Scientist: The target is a YlxR domain-containing protein from Clostridia, and the binder is a nanobody.

The target sequence is: MQSRSPIRKCVGCGARRDKIELLRVVNNKGDILVDPGGRTPGRGAYLCPNLDCLDQAIEKGALKKALRKEISDEIYTKISEEIKHG

The starting design is: AVQLQASGGGFVQPGGSLRLSCAASGFTSDIKATGWFRQAPGKEREFVSAINKYTLRTYYADSVKGRFTISRDNSKNTVYLQMNSLRAEDTATYYCAAQPSLLVDLEDENNYIYWGQGTQVTVSS

Structure prediction before any mutation:
């Protein structure tokens, strides 16, 4: 049986990587959440877990576009904290 | 338009401490990073410290590492520079500045487009 890892695009740098290598951020019924487990239902966006890719995503407004909702400063900080501690 | 107000300068003895503040007002959504620069008489302005508005990642010139701490209070749109163990060579006019991009060199003063008025720090016996 061929094993397949889902591939997703980082919204910061555009690299295509195995989903397990990426940090998920999700729009769950209007709530934007950092989703390190990948299990929260809703529209997801993926980001390489490094601060350079986060800076690119912030600069481009990429999470707003992908999640179809404004992203608060607090959420960016939470993403940063997850990257640092994960 | 963004307005920056630097404050907190003064006279202090060597080994003393001061805390500088940089309060931002106006179109503050245009700020992605805030930096501190300083200029002593007869010298070029030099980078001191910077902070990413969103990630709170911090940057320091080698000459101030371990002595200065930059921080940000997002509820007040204010950046602080805590200066400890001050030395005579820290004497300068300190300027806060802000820039709308994270994808540039945060130590390069030419990337900062909003500048506050300076606040004087004098370290002398």
């Amino acid at each position: 049986m061929q094993s397949r890892s889902p591939i997703r695009k980082c919204v910061g740098c555009g690299a295509r990587r195995d989903k397990i290598e990426l940090l998920r951020v999700v729009n769950n019924k209007g709530d934007i959440l950092v989703d390190p487990g990948g299990r929260t239902p809703g529209r997801g966006a993926y980001l390489c877990p490094n601060l350079d890719c986060l800076d690119q995503a912030i600069e481009k407004g990429a999470l707003k576009k992908a999640l179809r909702k404004e992203i608060s400063d607090e959420i960016y900080t939470k993403i940063s904290e997850e990257i640092k501690h994960g | 338009a963004v307005q920056l107000q630097a404050s907190g300068g003064g006279f202090v003895q060597p080994g003393g401490s001061l805390r500088l503040s940089c309060a931002a007002s106006g179109f503050t959504s245009d700020i992605k990073a805030t930096g501190w620069f300083r200029q002593a008489p007869g010298k070029e302005r030099e980078f001191v410290s910077a902070i990413n508005k969103y990630t709170l990642r911090t940057y320091y010139a080698d000459s101030v590492k371990g002595r200065f701490t930059i921080s940000r209070d997002n509820s007040k749109n204010t950046v602080y520079l805590q200066m400890n163990s001050l030395r005579a060579e820290d004497t300068a006019t300190y300027y806060c500045a802000a820039q709308p991009s994270l994808l540039v060199d945060l130590e390069d003063e030419n990337n900062y487009i909003y500048w506050g008025q300076g606040t004087q720090v004098t370290v002398s016996s």

Where does the nanobody sit?

Colleague: On a helical surface, where the target's acidic D52, D55, E59 and D73 lie alongside I58 and Y76. Numbering is sequential along each chain and follows no antibody scheme. All structures and outcomes here are computed predictions, with nothing measured in a lab.

Scientist: Take Y54R/S101E. The binder's Y54, in CDR2, rests against target I58, D73 and Y76, with a backbone hydrogen bond to T77. Its S101, in CDR3, hydrogen-bonds to target E59. Would this be a stronger or a weaker candidate?

Colleague: Weaker, the prediction suggests, with no reliable placement on the target. Arginine may suit the partly nonpolar patch poorly, and glutamate could repel target E59.

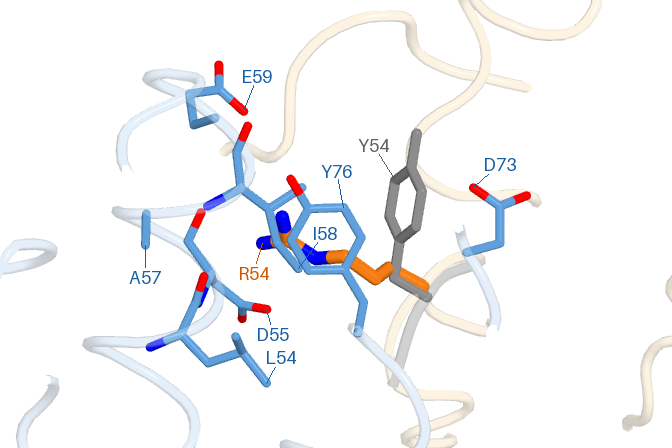
Y54R is overlaid on the earlier pose near target I58, D73 and Y76, with the old side chain gray, the new one orange and target residues blue. The close-ups each come from a single predicted structure, whose polar contacts are dashed; the discussion ignores those that don't recur across predictions.

Scientist: Y54F/L102F also changes the binder's L102, which lies against target D55 and I58 and has a backbone hydrogen bond to E59. Tighter or looser binding?

Colleague: Neither, really, as modelled, so the starting design stays. Both phenylalanines keep the old packing partners but lose the hydrogen bonds. Binder K32 and R57 gain salt bridges to target E59 and D55 respectively, while binder T55 stops packing against target S80. The gains and losses may cancel.

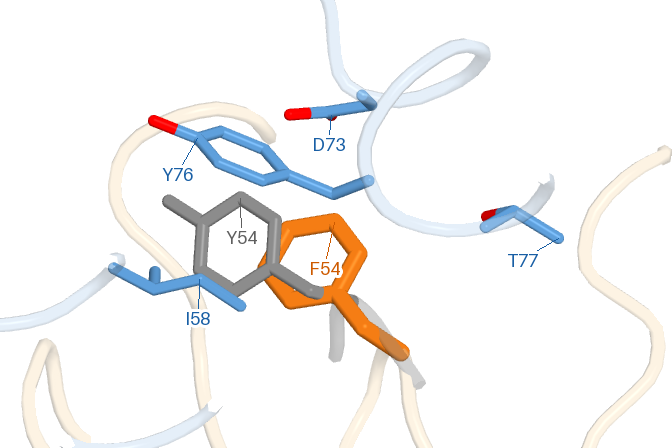
Y54F is shown with target I58, D73, Y76 and T77.

Scientist: K32I/Y54L replaces that tyrosine and a CDR1 lysine that grazes target I58 and E59. Would it make the binder better?

Colleague: Probably not; it looks worse, and the predicted placement is uncertain. Leucine may cover the patch less well than a ring, and isoleucine removes a positive charge near an acidic surface.

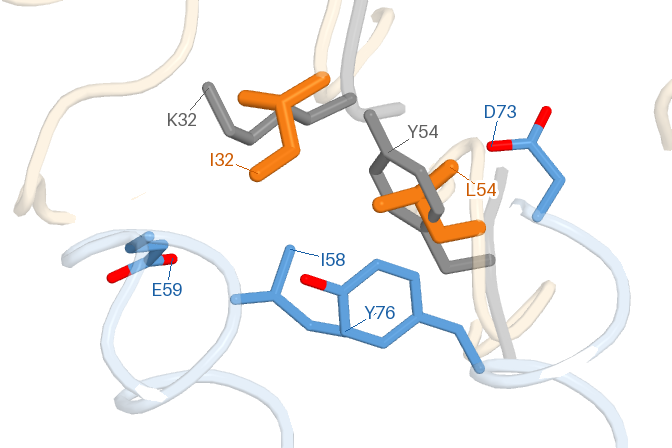
K32I/Y54L is shown with target I58, E59, D73 and Y76.

Scientist: K32W/K53N replaces the same lysine and the binder's K53, which just reaches target D73. Is it expected to increase affinity?

Colleague: No; a large decrease is expected. No dependable pose emerges, but losing both positive charges could weaken attraction to this site, and tryptophan may crowd it.

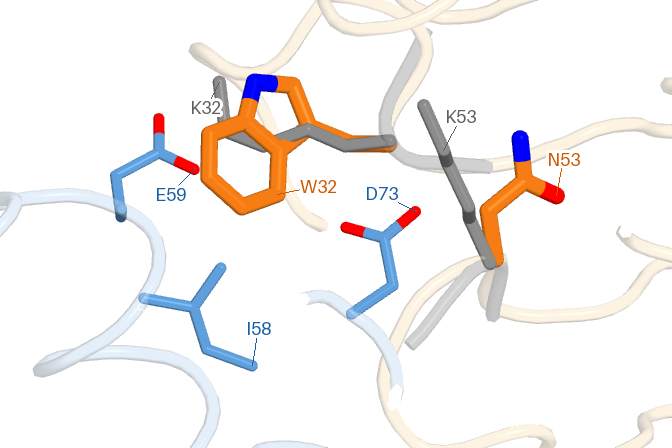
K32W/K53N is overlaid on the earlier pose near target I58, E59 and D73.

Scientist: S101K/L103P changes the serine bonded to target E59 and a CDR3 leucine lying across target D55, Q56 and E59. A stronger or a weaker candidate?

Colleague: Weaker, by prediction, and its position is unresolved. Lysine should complement the acidic surface, but it may be too long here, or proline may distort the loop and sacrifice the leucine's packing.

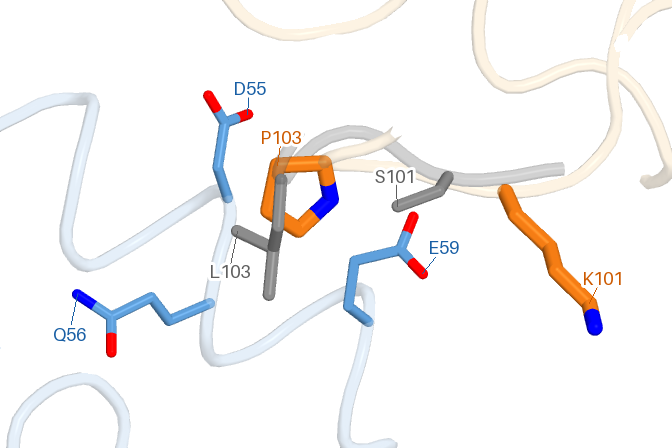
S101K/L103P is shown with target D55, Q56 and E59.

Scientist: Y54W/L102N alters the tyrosine and leucine that both lean on target I58. Tighter or looser binding?

Colleague: Looser is the prediction, with no clear arrangement to inspect. Tryptophan could be too bulky, and polar asparagine could be a poor neighbour for that isoleucine.

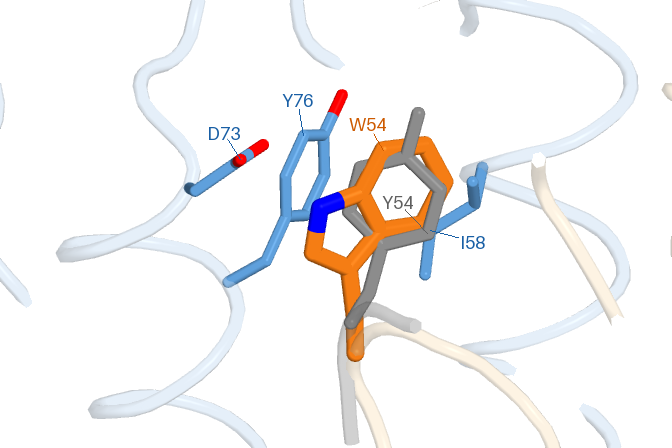
Y54W is shown with target I58, D73 and Y76.

Scientist: Consider T55H/R57V. Binder T55 touches target L54 and S80, with backbone hydrogen bonds to S80 and K84, while binder R57 forms a salt bridge with target D52. Would this make the binder better?

Colleague: Probably not; the prediction looks worse and gives no trustworthy pose. Valine cannot form that salt bridge, and histidine may need more room than threonine.

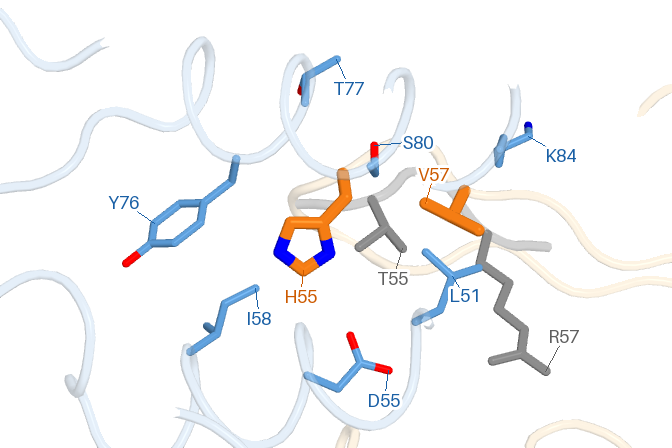
T55H/R57V is shown with target L51, D55, S80 and K84.

Scientist: K53N/L102N puts asparagines in place of the lysine near target D73 and the leucine on target D55 and I58. Is an increase in affinity expected?

Colleague: No; a large decrease is expected, and the placement is unclear. Lost charge attraction and lost nonpolar packing may both contribute. Each edit has fared badly before, though only in company.

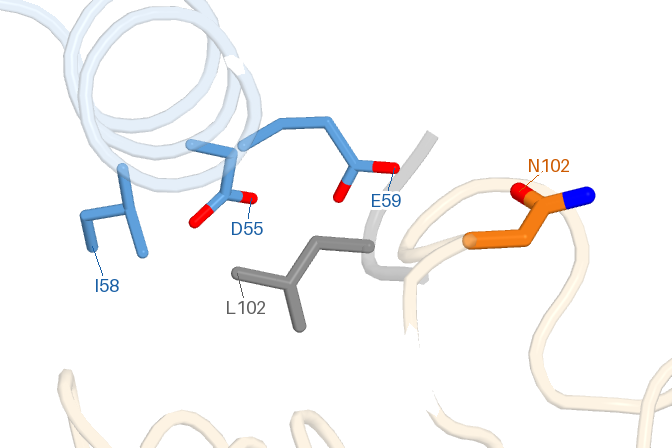
L102N is overlaid on the earlier pose near target D55, I58 and E59.

Scientist: Y54F/Q99R removes the hydroxyl from the ring on target I58, D73 and Y76, and replaces a CDR3 glutamine with no lasting target contact. A stronger or a weaker candidate?

Colleague: Stronger, it seems from the prediction, so both edits carry forward in the best design so far. Binder F54 keeps the ring's packing without the bond to target T77, and binder R99 makes no consistent contact. Binder T55 loses its packing against target L54 and S80, and binder S101 its bond to target E59. These contacts don't explain the gain, though added positive charge might help at a distance.

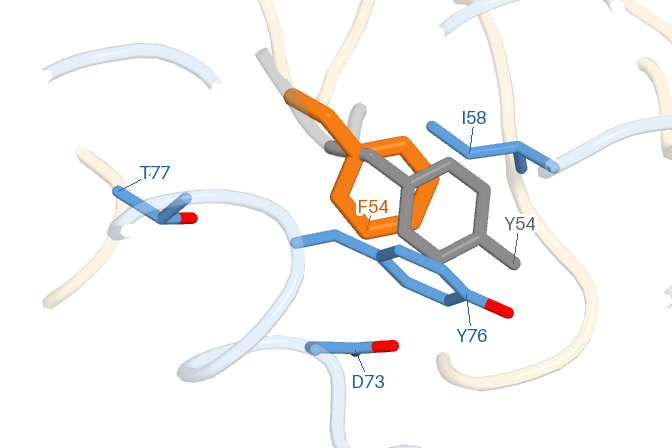
Y54F is shown with target I58, D73, Y76 and T77.

Scientist: On that design, F54M/S101H replaces the ring on target I58, D73 and Y76, and the serine that now only brushes target E59. Tighter or looser?

Colleague: Looser, as computed. Methionine keeps those partners and adds backbone hydrogen bonding with target T77, while histidine touches and hydrogen-bonds to target E59. Binder T55 shifts from target L51 and K84 to L54 and S80. The new bonds evidently aren't enough, perhaps because a flexible chain fits less well than a flat ring.

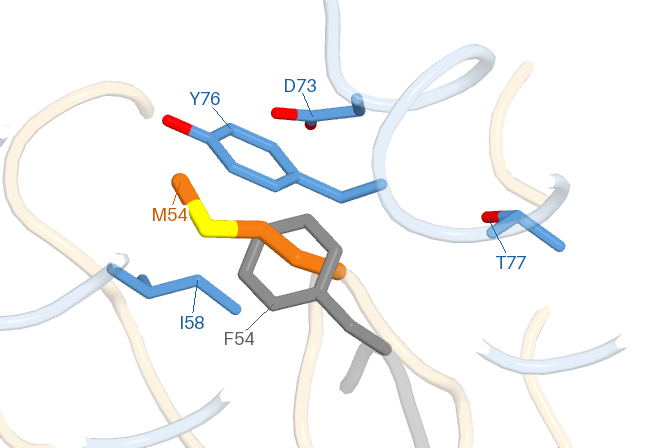
F54M is shown with target I58, D73, Y76 and T77.

Scientist: In the best design so far, binder T55 touches target L51 and has a backbone hydrogen bond to K84, while binder L103 spans target D55, Q56 and E59. Would T55Q/L103F make the binder better?

Colleague: Probably not; it looks far worse, with no convincing predicted pose. Both replacements are larger, so either could keep the loops from seating.

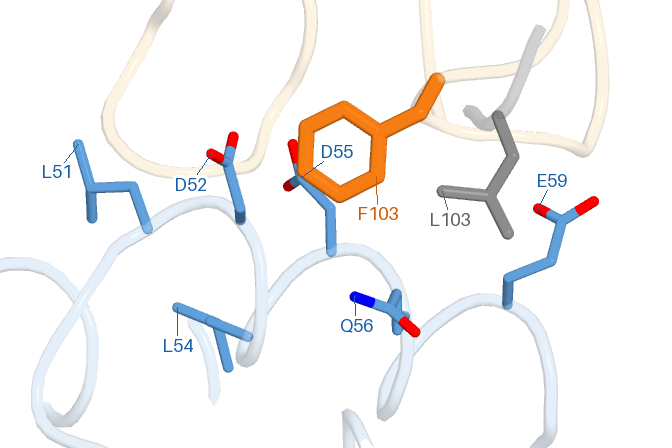
L103F is overlaid on the earlier pose near target D55, Q56 and E59.

Scientist: K53R/T55N changes that same threonine and the lysine that now forms a salt bridge with target D73. Is it expected to increase affinity?

Colleague: No; a decrease is expected. Arginine keeps the salt bridge, and asparagine keeps the bond to target K84 while trading L51 packing for a hydrogen bond to target D55. Binder F54 also gains a backbone hydrogen bond to target T77. Possibly the lost packing matters more than the added polar contacts.

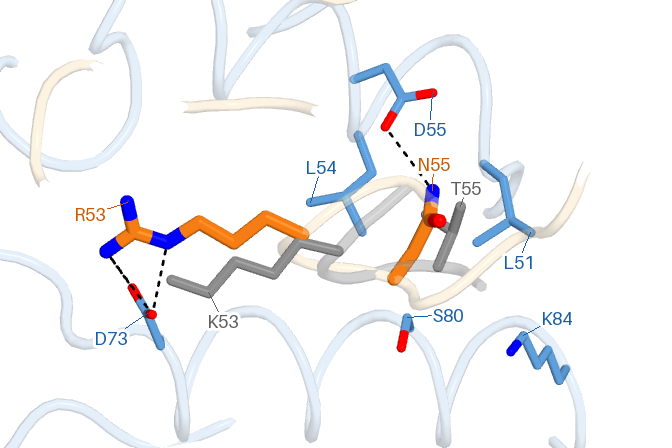
K53R/T55N is shown with target L51, D55, D73 and K84.

Scientist: T55I/L56W replaces the threonine on target L51 and the neighbouring leucine, which skims target K84. A stronger or a weaker candidate?

Colleague: Much weaker, by prediction, and it can't be placed reliably. Isoleucine is larger than threonine and lacks its hydroxyl, which may spoil the fit, but the bulky tryptophan could also be responsible.

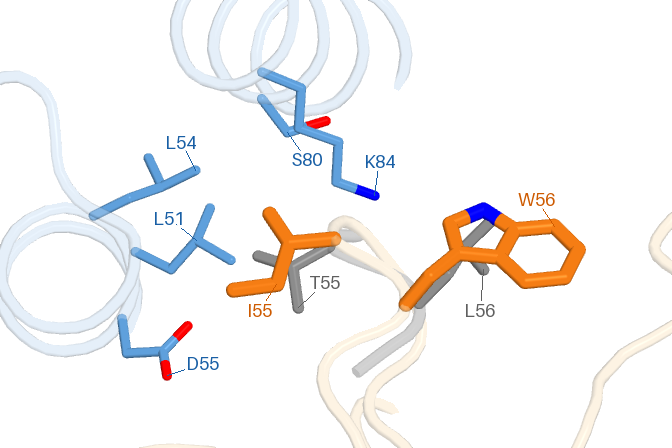
T55I/L56W is shown with target L51, L54, S80 and K84.

Scientist: Binder K32 now rests on target I58, while binder I113, in CDR3, has no persistent contact. Tighter or looser binding after K32R/I113D?

Colleague: Looser, as modelled. Arginine stays on target I58 and binder S101 regains its bond to target E59, so the contacts don't account for the drop. Aspartate may unsettle the loop or add unfavourable negative charge.

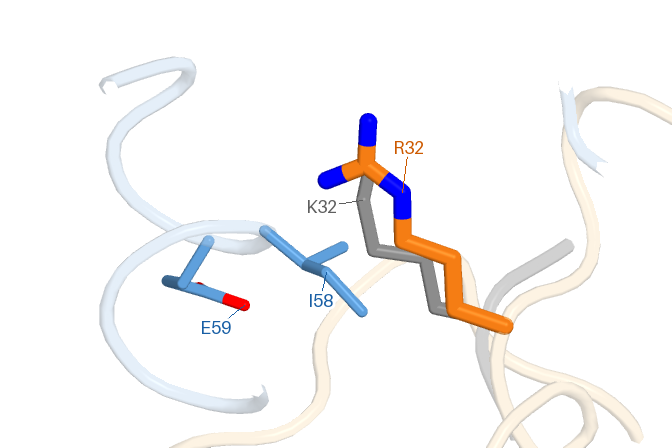
K32R is shown with target I58 and E59.

Scientist: F54L/R57Q replaces the ring on target I58, D73 and Y76, and the arginine now salt-bridged to target D52 and D55. Would it make the binder better?

Colleague: Probably not; the prediction looks far worse and leaves the pose in doubt. Neutral glutamine cannot pair charges with the aspartates, and leucine lacks the ring's broad face. Either loss could matter.

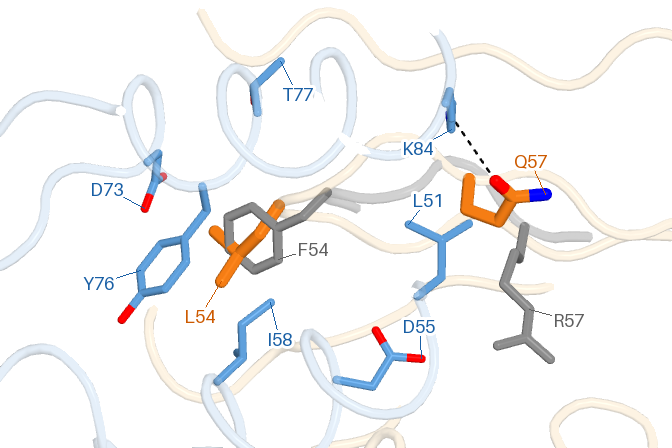
F54L/R57Q is shown with target D55, I58, D73 and Y76.

Scientist: T55S/V104A changes the threonine contacting target L51 and K84, and a CDR3 valine with no regular target contact. Is it expected to increase affinity?

Colleague: Yes, an increase is expected, and both edits join the best design so far. Serine keeps the threonine's contacts, and alanine has no stable ones, so the cause isn't visible there. Smaller side chains may let the loops settle more easily.

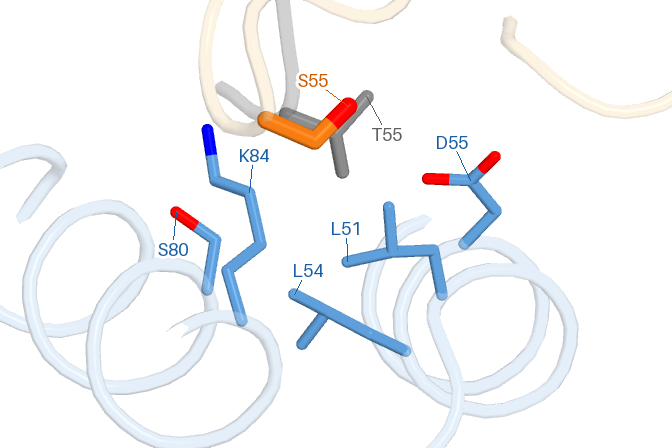
T55S is shown with target L51, D55, S80 and K84.

Scientist: From there, S29M/L103F changes a CDR1 serine at the edge of target D73 and the leucine across target D55, Q56 and E59. A stronger or a weaker candidate?

Colleague: Much weaker, the prediction suggests. Methionine makes no sustained contact, and phenylalanine keeps target Q56 and E59 but loses D55. Binder S55 and S101 do gain hydrogen bonds to target D55 and E59 respectively. Both designs with L103F fall sharply, suggesting that leucine fits this helix better, though neither isolates the edit.

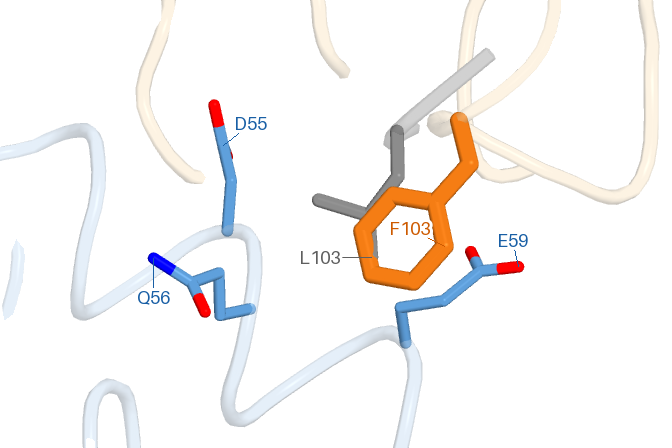
L103F is shown with target D55, Q56 and E59.

Scientist: K32R/A33I changes the lysine on target I58 and the adjacent alanine, which has no consistent target contact. Tighter or looser binding?

Colleague: Tighter, as predicted, so both edits are kept. Arginine rests on target I58, isoleucine makes no lasting contact, and binder S101 regains its bond to target E59. Those contacts also appear with K32R/I113D, so the difference may lie in the partner edit or the intervening T55S/V104A. Isoleucine might brace the loops from within.

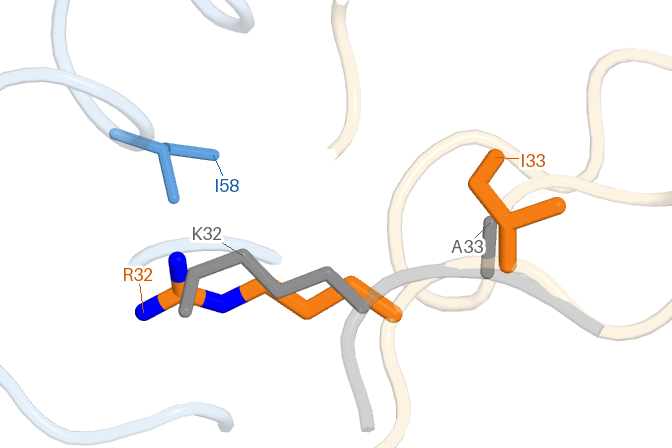
K32R/A33I is shown with target I58.

Scientist: Which design is best overall?

Colleague: The one carrying K32R/A33I/Y54F/T55S/Q99R/V104A. It is predicted to be far better than the start, with moderate confidence in its interface.

Its sequence is: AVQLQASGGGFVQPGGSLRLSCAASGFTSDIRITGWFRQAPGKEREFVSAINKFSLRTYYADSVKGRFTISRDNSKNTVYLQMNSLRAEDTATYYCAARPSLLADLEDENNYIYWGQGTQVTVSS

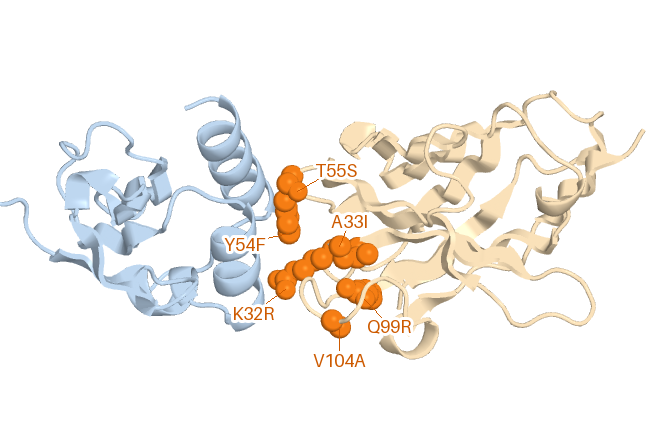
The whole final complex is shown with the target pale blue, the binder pale orange and side chains that differ from the start as orange spheres.

Scientist: What does this target want from a binder?

Colleague: The edits all come in pairs, so preferences at single positions are inferences. The predictions favor a nonpolar centre: binder F54 on target I58, D73 and Y76, binder L102 on target D55 and I58, and binder L103 across target D55, Q56 and E59. Phenylalanine seems tolerable at binder position 102. At binder position 55 they favor a small side chain such as serine, beside target L51 and K84.

Around that centre, they favor positive and polar partners for the acids. Binder K53 and R57 pair with target D73 and D52, binder N52 and S101 hydrogen-bond to target D55 and E59, and binder R32 lies against target I58. The binder's I33, R99 and A104 accompany gains without steady contact.

They argue against removing the binder's positive charges or adding acidic residues, enlarging its position 55, putting tryptophan or a non-aromatic residue at 54, placing asparagine at 102, or replacing L103 with proline or phenylalanine. Extra hydrogen bonds alone are a poor guide, since several designs gain them and are still predicted to bind more weakly.